The target was the bacterial damage-inducible protein DinB.

Target sequence: MPSLAQLLLTELDQEMPGTRRTLERVPEGRDDWKPHEKSMPLGYLAGLVATMPGWIVSMIAEDQLDLAAPGRYQTRAFGTSAELVRAFDQAVRDARAAIQGASDERLVTTSWRLMMNDQVLSKQSRYEAVRVSALNHRYHHRAQLTIYLRLHEKPVPSLYGPSADEAYPGA

Starting nanobody binder, numbered sequentially along the chain: EVQLVESGGGLVQPGRSLTLSCAASGFTSGEDVVGWYRQAPGKQRELVAAILWGRIVYADSVKGRFTISRDNAKNSIYLQMNSLRPEDTALYYCAAFVFEKGRLYWGQGTQVTVSS

Predicted structure:
Amino acid sequence: MPSLAQLLLTELDQEMPGTRRTLERVPEGRDDWKPHEKSMPLGYLAGLVATMPGWIVSMIAEDQLDLAAPGRYQTRAFGTSAELVRAFDQAVRDARAAIQGASDERLVTTSWRLMMNDQVLSKQSRYEAVRVSALNHRYHHRAQLTIYLRLHEKPVPSLYGPSADEAYPGA
Amino acid sequence: EVQLVESGGGLVQPGRSLTLSCAASGFTSGEDVVGWYRQAPGKQRELVAAILWGRIVYADSVKGRFTISRDNAKNSIYLQMNSLRPEDTALYYCAAFVFEKGRLYWGQGTQVTVSS
């Protein structure tokens, strides 16, 4: 039976290439652009997608993350698609290393805390934090980003089937 | 210019209710974490309630008595406080972590005093 770590690593191998192709296509010089006044700016949304795997490191290797503390997990605009991809590649390498070192027992029976100003906001098993907050939530944001690509006339990658721009499977 | 302005504090008798309001401006993303903190004299600021990505969190001391809610159409965050006790006396702060800005923001606070 595959371990939870093996299942997560397989998922990264399946999902991260499409995320990388999405980030490669982010237009430069448009970080402040929004499709609507209530939407995230392009630069911030792209940065969120790019840094997503870095949260996995905290969720597996650390006990908590405080949103109010200055830290390496804060999302920002990166300015260029090359910098986005570089940050993403490093985050994926770090996430893979953390997952490879995790036992099923650690993932299921120990907890990770999300904090704000020294107070606990949530406490979840490490597996649930990775599954829901780092993976499921970030696929949602990747989907938002592909819409921004379309609105900027950038090719949308094929992720789970062909897009108008790309046959399935994509490169 | 993220701004948080609390209102609705006051003097009330034990067992009564109050509603605190926080007018929030300068951010509209549904990804932000919003909440209420309080600080009693001589104590550290502590979390009362927060809304986190479709979840609601309460301090153990207020569960079942306090309810946090958010109305995005009015850009407002509410704290309904029922069955108030003297130990709920504190300065209550609205707080928001705004992911777009990467920062935690605070209101100036509204005083709640529970005394017979």
């Amino acid at each position: 039976m595959p371990s939870l770590a093996q299942l997560l690593l397989t998922e990264l191998d399946q999902e991260m290439p499409g995320t990388r192709r999405t980030l490669e296509r982010v237009p430069e010089g448009r970080d402040d652009w929004k499709p609507h006044e209530k939407s995230m700016p392009l630069g911030y949304l792209a940065g969120l997608v790019a840094t997503m795997p870095g949260w996995i490191v905290s969720m597996i290797a650390e006990d908590q993350l405080d949103l109010a503390a200055p830290g390496r997990y804060q999302t920002r605009a990166f300015g260029t698609s090359a910098e986005l991809v570089r940050a993403f590649d490093q985050a994926v390498r770090d996430a893979r290393a953390a997952i490879q070192g995790a036992s099923d027992e650690r993932l299921v029976t120990t907890s990770w805390r999300l904090m704000m100003n020294d107070q606990v906001l949530s406490k979840q098993s490490r597996y649930e934090a990775v599954r829901v907050s780092a993976l499921n939530h970030r696929y949602h944001h990747r989907a938002q980003l592909t819409i921004y690509l379309r609105l900027h006339e950038k090719p949308v990658p094929s992720l789970y089937g062909p897009s108008a721009d790309e046959a399935y499977p994509g490169a | 210019e993220v701004q948080l302005v609390e209102s609705g504090g006051g003097l009330v008798q034990p067992g009564r209710s109050l509603t605190l309001s926080c007018a929030a401006s300068g951010f509209t993303s549904g990804e932000d974490v919003v909440g209420w903190y309080r600080q009693a004299p001589g104590k550290q600021r502590e979390l009362v309630a927060a809304i986190l990505w479709g979840r609601i969190v309460y301090a153990d001391s207020v569960k079942g008595r306090f309810t946090i809610s958010r109305d995005n159409a009015k850009n407002s965050i509410y704290l309904q406080m029922n069955s108030l006790r003297p130990e709920d006396t504190a300065l209550y702060y609205c707080a928001a972590f705004v992911f777009e800005k990467g920062r935690l923001y605070w209101g100036q606070g509204t005083q709640v005093t529970v005394s017979s």

Every statement about binding came from a prediction, with structures and outcomes alike computed rather than measured.

## Design 1

The binder received p.Val57Ile in CDR2 and p.Glu100Met in CDR3. Val57 had rested against target Leu121, while Glu100 had touched target Pro41 and formed a salt bridge with Lys34. The pair was a predicted gain for binding over the starting nanobody, and this design became the current lead.

Ile57 stayed against target Leu121, and Met100 lay against target Pro41 and Tyr44. The salt bridge disappeared, as did contacts from binder Glu31 to target His137 and His141 and from binder Trp53 to target Trp55. Nonpolar contact with the tyrosine ring may have outweighed these losses, though neither substitution was tried alone.

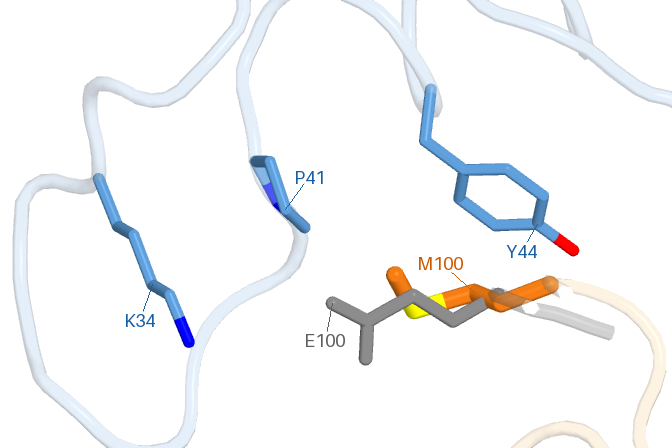
Binder p.Glu100Met with target Lys34, Pro41 and Tyr44, showing the old side chain in gray, the new one in orange and target residues in blue. Throughout, dashed lines are the polar contacts of just the one model drawn; a bond that most other predictions lack is treated as absent in the text.

## Design 2

This design added p.Val33Ile in CDR1 and p.Ile56Leu in CDR2. Val33 had touched target Met116 and Leu121, whereas Ile56 had no lasting target contact. The variant was predicted to associate more readily than the current lead, and both substitutions were carried forward.

Ile33 kept the same partners, Leu56 found none, and binder Glu31 regained its hydrogen bond to target His137. Isoleucine's extra carbon may have filled the hydrophobic patch more snugly, but its contribution was not isolated.

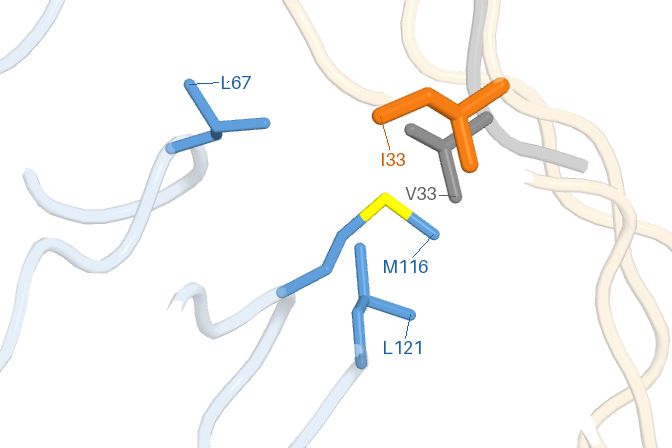
Binder p.Val33Ile with target Leu67, Met116 and Leu121.

## Design 3

The substitutions were p.Ile33Leu and, in CDR3, p.Phe99Leu. Ile33 had contacted target Met116 and Leu121, and Phe99 target Leu67 and Tyr73. In the prediction, the binder bearing both fell far short of the current lead.

Leu33 shifted to target Leu67, and Leu99 met target Tyr44 and Tyr73. Other contacts came and went, with binder Met100 leaving target Pro41 and binder Leu104 leaving target Asn117. Altered branching at position 33, the missing ring at 99, or both may have spoiled the fit.

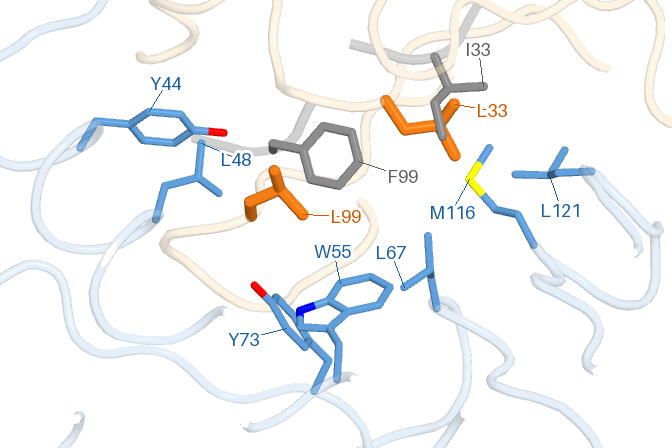
Binder p.Phe99Leu and p.Ile33Leu with target residues including Tyr44, Leu67, Tyr73, Met116 and Leu121.

## Design 4

Here p.Phe97Glu and p.Phe99Leu replaced two CDR3 rings. Both had lain against target Leu67 and Tyr73, with Phe97 also reaching target Met116. The pair was predicted to be strongly affinity-reducing and was not kept.

The binder could not be placed reliably, so its new contacts were unknown. Burying a carboxylate against a nonpolar surface is generally costly, which may have compounded the loss of the rings.

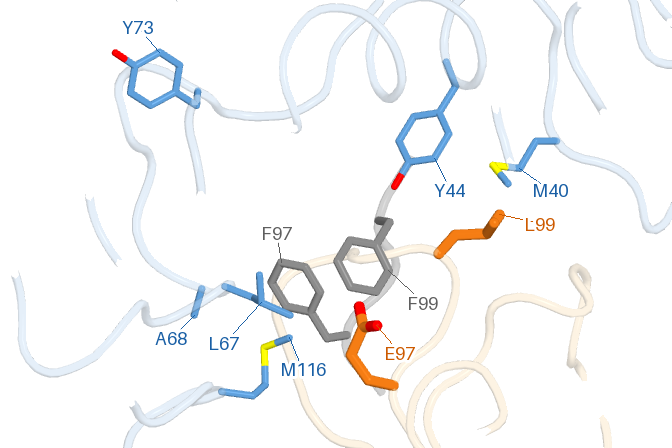
Binder p.Phe99Leu and p.Phe97Glu with target residues including Tyr44, Leu67, Tyr73 and Met116.

## Design 5

CDR3 received p.Met100Phe and p.Lys101Tyr. Met100 had rested on target Pro41 and Tyr44, and Lys101 had only grazed target Thr75. Predicted binding was about a tie with the current lead, which was retained.

Phe100 contacted target Tyr44, Arg76 and Ala77, and its backbone hydrogen-bonded to target Thr75 and Arg76. Tyr101 brushed target Gln74. CDR1 gained contact with target Tyr44, but binder Phe99 left target Leu67 and binder Leu47 lost its hydrogen bond to target Gln119. The gains and losses may have cancelled.

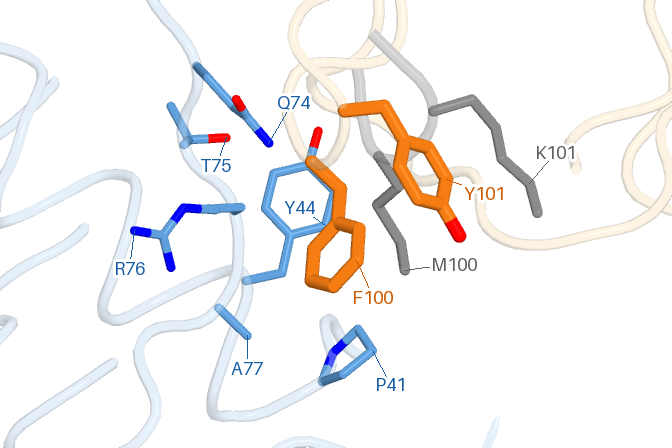
Binder p.Met100Phe and p.Lys101Tyr with target Pro41, Tyr44, Gln74, Thr75, Arg76 and Ala77.

## Design 6

This design combined p.Glu31Lys in CDR1 with p.Leu104Tyr in CDR3. Glu31 had touched target Met40 and hydrogen-bonded to His137, while Leu104 had sat among target Ala68, Met116 and Asn117. Modelled binding was judged far worse than the current lead's.

No dependable binding arrangement emerged. Lysine cannot accept a hydrogen bond as glutamate does, and tyrosine may have been too bulky for the leucine's site; either could have been responsible.

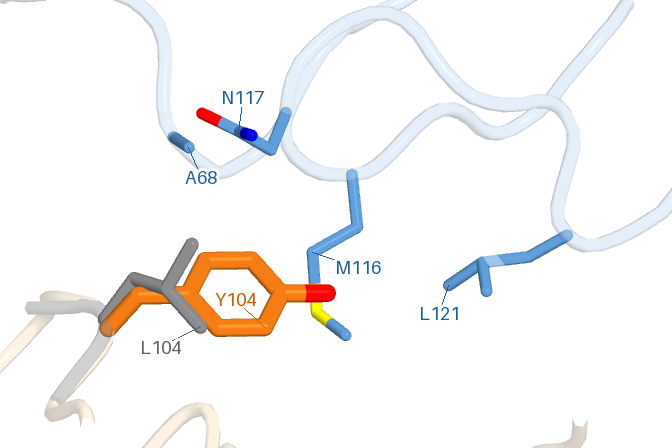
Binder p.Leu104Tyr, laid onto the earlier design's pose, with target Ala68, Met116, Asn117 and Leu121.

## Design 7

The CDR2 substitution p.Trp53His accompanied p.Phe99Leu. Trp53 had leaned on target Leu114 and His137, and Phe99 on target Leu67 and Tyr73. Together they were a predicted loss for binding, and the current lead stayed.

His53 only skimmed target His137. Leu99 moved to target Tyr44, touching it and making a backbone hydrogen bond. Both side chains were smaller, and the new bond probably did not repay the lost nonpolar contact.

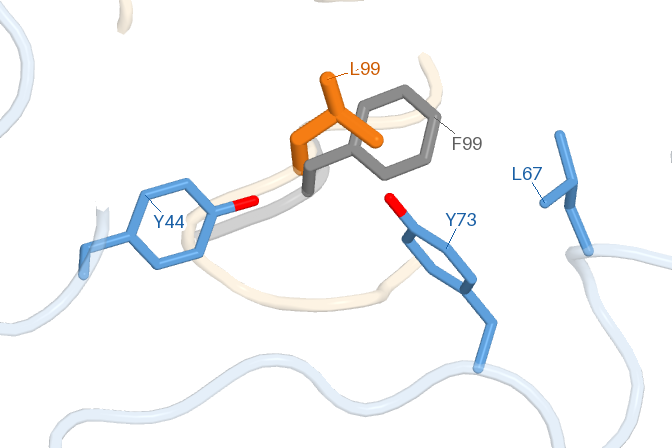
Binder p.Phe99Leu with target Tyr44, Leu67 and Tyr73.

## Design 8

The neighboring substitutions p.Phe99Tyr and p.Met100Leu came next. Phe99 had contacted target Leu67 and Tyr73, and Met100 target Pro41 and Tyr44. This variant was expected to associate less readily than the current lead.

Tyr99 reached target Tyr44, Leu48, Trp55 and Tyr73, and Leu100 target Tyr44 and Ala77. Binder Phe27 and Ser29 gained contacts, but binder Ile33 left target Leu121, and binder Tyr37 and Leu47 lost interactions with target Gln119. Accommodating the changed loop may have loosened another part of the interface.

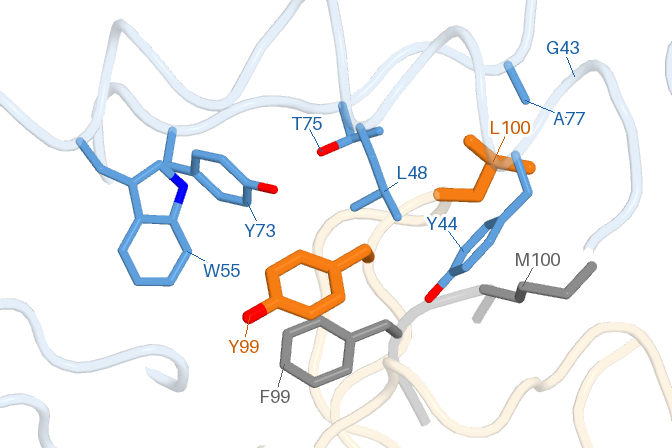
Binder p.Phe99Tyr and p.Met100Leu with target residues including Tyr44, Leu48, Trp55, Tyr73 and Ala77.

## Design 9

This design paired p.Trp53Tyr with p.Phe99Leu. Trp53 had met target Leu114 and His137, and Phe99 target Leu67 and Tyr73. The binder bearing them was predicted to underperform the current lead.

Tyr53 held target His137 but not Leu114, and Leu99 touched only target Tyr44. As in design 7, withdrawal from target Leu114, Leu67 and Tyr73 was a plausible cause.

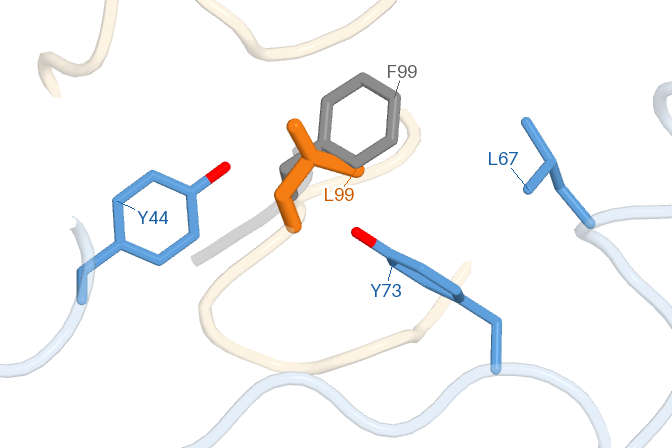
Binder p.Phe99Leu beside target Tyr44, Leu67 and Tyr73.

## Design 10

Aspartates entered through p.Glu31Asp and p.Met100Asp. Glu31 had touched target Met40 and hydrogen-bonded to His137, and Met100 had covered target Pro41 and Tyr44. The computed effect was affinity-reducing, so neither was kept.

Asp31 remained on target Met40 but bonded to His141 instead, and Asp100 retained only target Tyr44. The shorter reach at position 31, or a charge replacing nonpolar contact at 100, may have accounted for the decline.

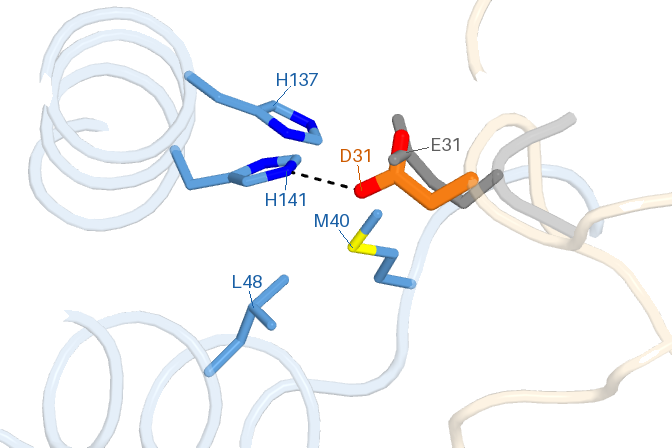
Binder p.Glu31Asp with target Met40, Leu48, His137 and His141.

## Design 11

The binder received p.Thr28Ile in CDR1 and p.Arg55Lys in CDR2. Thr28 had made glancing contact with target Glu37 and Lys38, as had Arg55 with target Ser122 and Gln124. The predicted binding advantage went to the variant, which became the current lead.

Neither new side chain touched the target consistently, so their own contacts did not explain the result. Binder Phe27 now met target Pro41, and binder Asp32 hydrogen-bonded to target Tyr44, suggesting an indirect effect on how CDR1 settled.

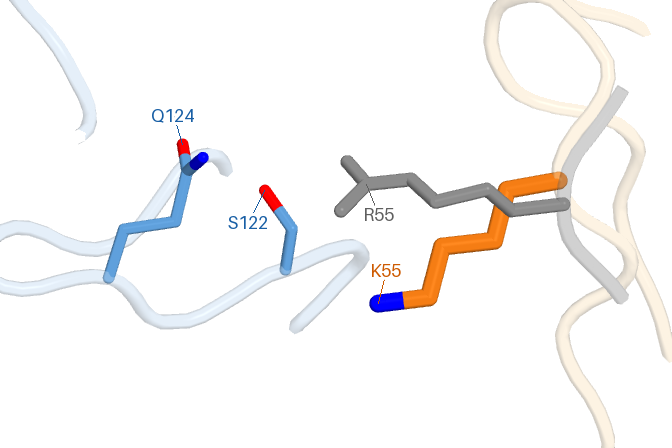
Binder p.Arg55Lys with target Ser122 and Gln124.

## Design 12

The substitutions were p.Glu31Val and p.Ile57Leu. In the current lead, Glu31 lay against target Met40 and His141 and hydrogen-bonded to His137 and His141, while Ile57 just reached target Leu121. The variant's computed binding was judged far worse.

The model gave no trustworthy placement. Valine's side chain cannot hydrogen-bond to the histidines, a likely cause, although a contribution from binder Leu57 could not be excluded.

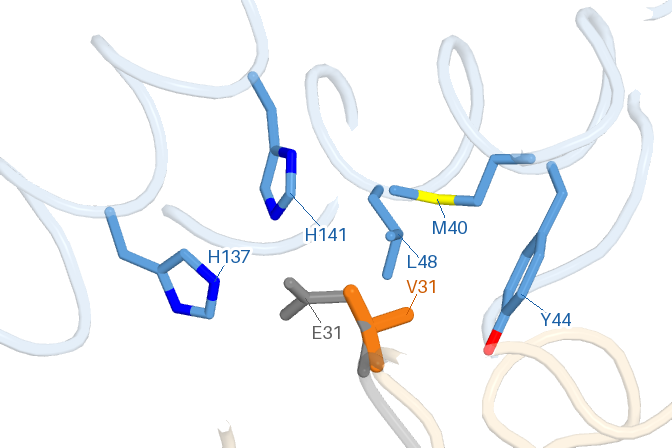
Binder p.Glu31Val with target Met40, Tyr44, Leu48, His137 and His141.

## Design 13

Here p.Leu52Phe in CDR2 joined p.Phe99Asn. Leu52 had touched target Leu114, and Phe99 had by now nestled among target Tyr44, Trp55, Leu67 and Tyr73. The pair was a large predicted loss for binding relative to the current lead.

The complex was too uncertain for contacts to be assigned. A small polar amide probably suited that largely aromatic pocket poorly, and the ring at position 52 may have added crowding.

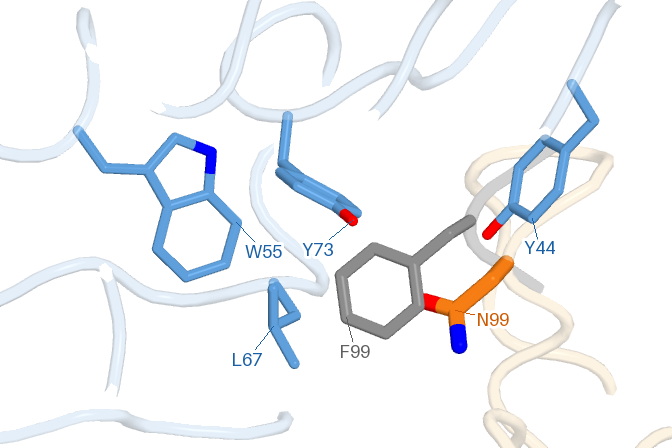
Binder p.Phe99Asn with target Tyr44, Trp55, Leu67 and Tyr73.

## Design 14

Serines were introduced by p.Trp53Ser and p.Phe99Ser. Trp53 had rested on target His137, and Phe99 on target Tyr44, Trp55, Leu67 and Tyr73. The variant was predicted to associate far less readily than the current lead.

Ser53 had no stable partner, and Ser99 kept only target Tyr44, adding a backbone hydrogen bond to it. Binder Asp32 lost its bond to that tyrosine. The serines were presumably too small to cover the surfaces the rings had occupied.

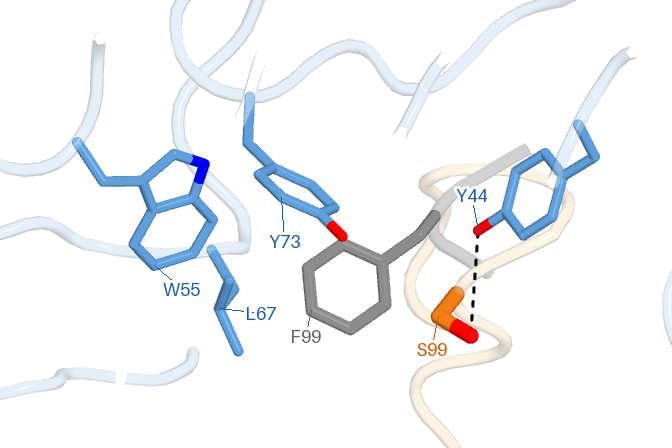
Binder p.Phe99Ser with target Tyr44, Trp55, Leu67 and Tyr73.

## Design 15

This design carried p.Glu31Met and p.Phe99Leu. Glu31 had bridged target His137 and His141 beside Met40, and Phe99 had occupied the target pocket of Tyr44, Trp55, Leu67 and Tyr73. The resulting binder greatly underperformed the current lead in the prediction.

Its position on the target remained unresolved. Methionine offers roughly glutamate's length without the carboxylate, so lost hydrogen bonds may have added to the cost of an underfilled pocket.

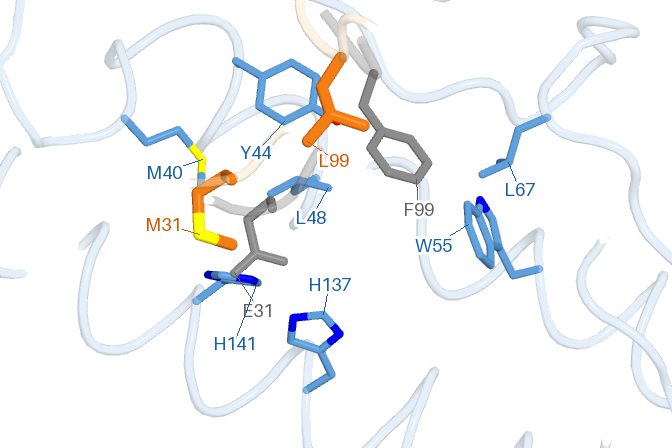
Binder p.Glu31Met and p.Phe99Leu with target residues including Met40, Tyr44, Trp55, Leu67, His137 and His141.

## Design 16

The binder received p.Asp32Met and p.Met100Ala. Both old residues had engaged target Tyr44, Asp32 by a hydrogen bond and Met100 by nonpolar contact. The pair was modelled as strongly affinity-reducing, leaving the current lead in place.

Met32 made no persistent contact, Ala100 still touched target Tyr44, and binder Ser29 gained a hydrogen bond to target Lys34. The missing aspartate bond and the smaller side chain at 100 may both have loosened the hold on the tyrosine.

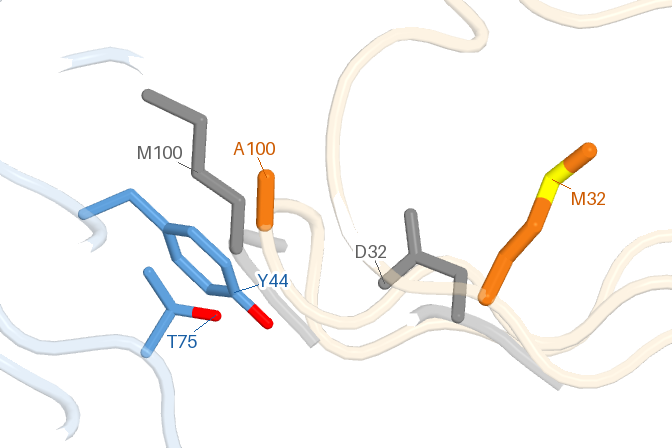
Binder p.Met100Ala and p.Asp32Met with target Tyr44 and Thr75.

## Design 17

CDR3 received p.Phe97Leu and p.Lys101Leu. Phe97 had lain against target Leu67 and Tyr73, and Lys101 had brushed target Thr75. In predicted binding, the advantage went to the current lead.

Leu97 contacted target Leu67 and Met116 but not Tyr73, and Leu101 had no regular partner. Binder Phe99 also left target Trp55. The ring at 97 may have helped seat Phe99, though the two substitutions were not separated.

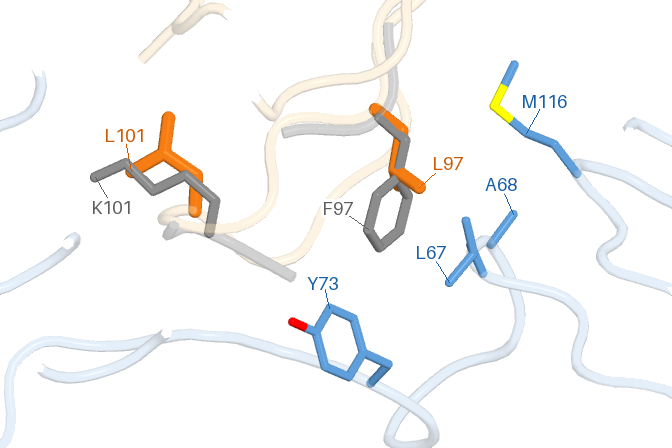
Binder p.Phe97Leu and p.Lys101Leu with target Leu67, Ala68, Tyr73 and Met116.

## The resulting binder

Design 11 was the best overall, carrying p.Thr28Ile, p.Val33Ile, p.Arg55Lys, p.Ile56Leu, p.Val57Ile and p.Glu100Met. Its predicted binding was far better than the starting nanobody's, and its interface was modelled with moderate confidence.

Final sequence: EVQLVESGGGLVQPGRSLTLSCAASGFISGEDIVGWYRQAPGKQRELVAAILWGKLIYADSVKGRFTISRDNAKNSIYLQMNSLRPEDTALYYCAAFVFMKGRLYWGQGTQVTVSS

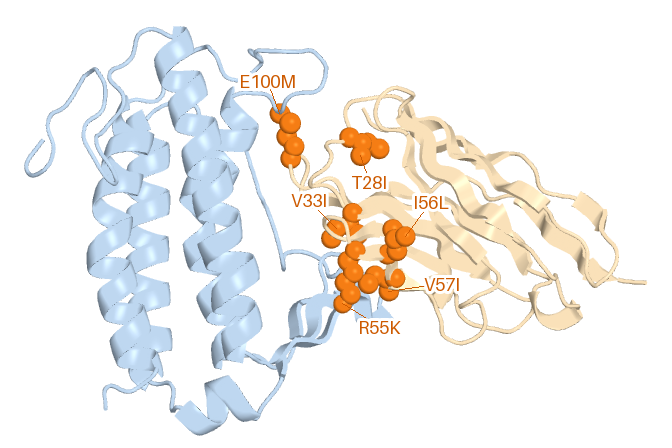
The whole final complex, with the target in pale blue, the binder in pale orange and side chains that differ from the start as orange spheres.

## What the predictions favored

Because substitutions came in pairs, preferences at single positions remained inferences. In CDR1, the predictions favored Glu31, whose carboxylate reached target His137 and His141, and Asp32, which hydrogen-bonded to target Tyr44. Beside them, the branched, nonpolar Ile33 suited target Met116 and Leu121.

In CDR3, they favored phenylalanines at 97 and 99, both against target Leu67 and Tyr73, with the latter also reaching target Tyr44 and Trp55. Position 100 appeared to suit a large nonpolar side chain against target Tyr44, either methionine or possibly phenylalanine. In CDR2, they favored keeping Leu52 on target Leu114 and the broad ring of Trp53 on target His137.

Binder Leu104 and framework residues Tyr37, Leu47 and Trp106 covered the target stretch around Met116, Asn117 and Gln119, although those framework positions were never varied. Binder positions 28, 55, 56 and 57 made little or no contact and accepted change.

The predictions argued against shortening, neutralizing or reversing the acid at binder position 31, removing the acid at 32, and putting smaller or more polar side chains at 53, 97, 99 or 100. Even tyrosine at 99 appeared only in a less favored design, whose added contacts came with losses elsewhere on the interface.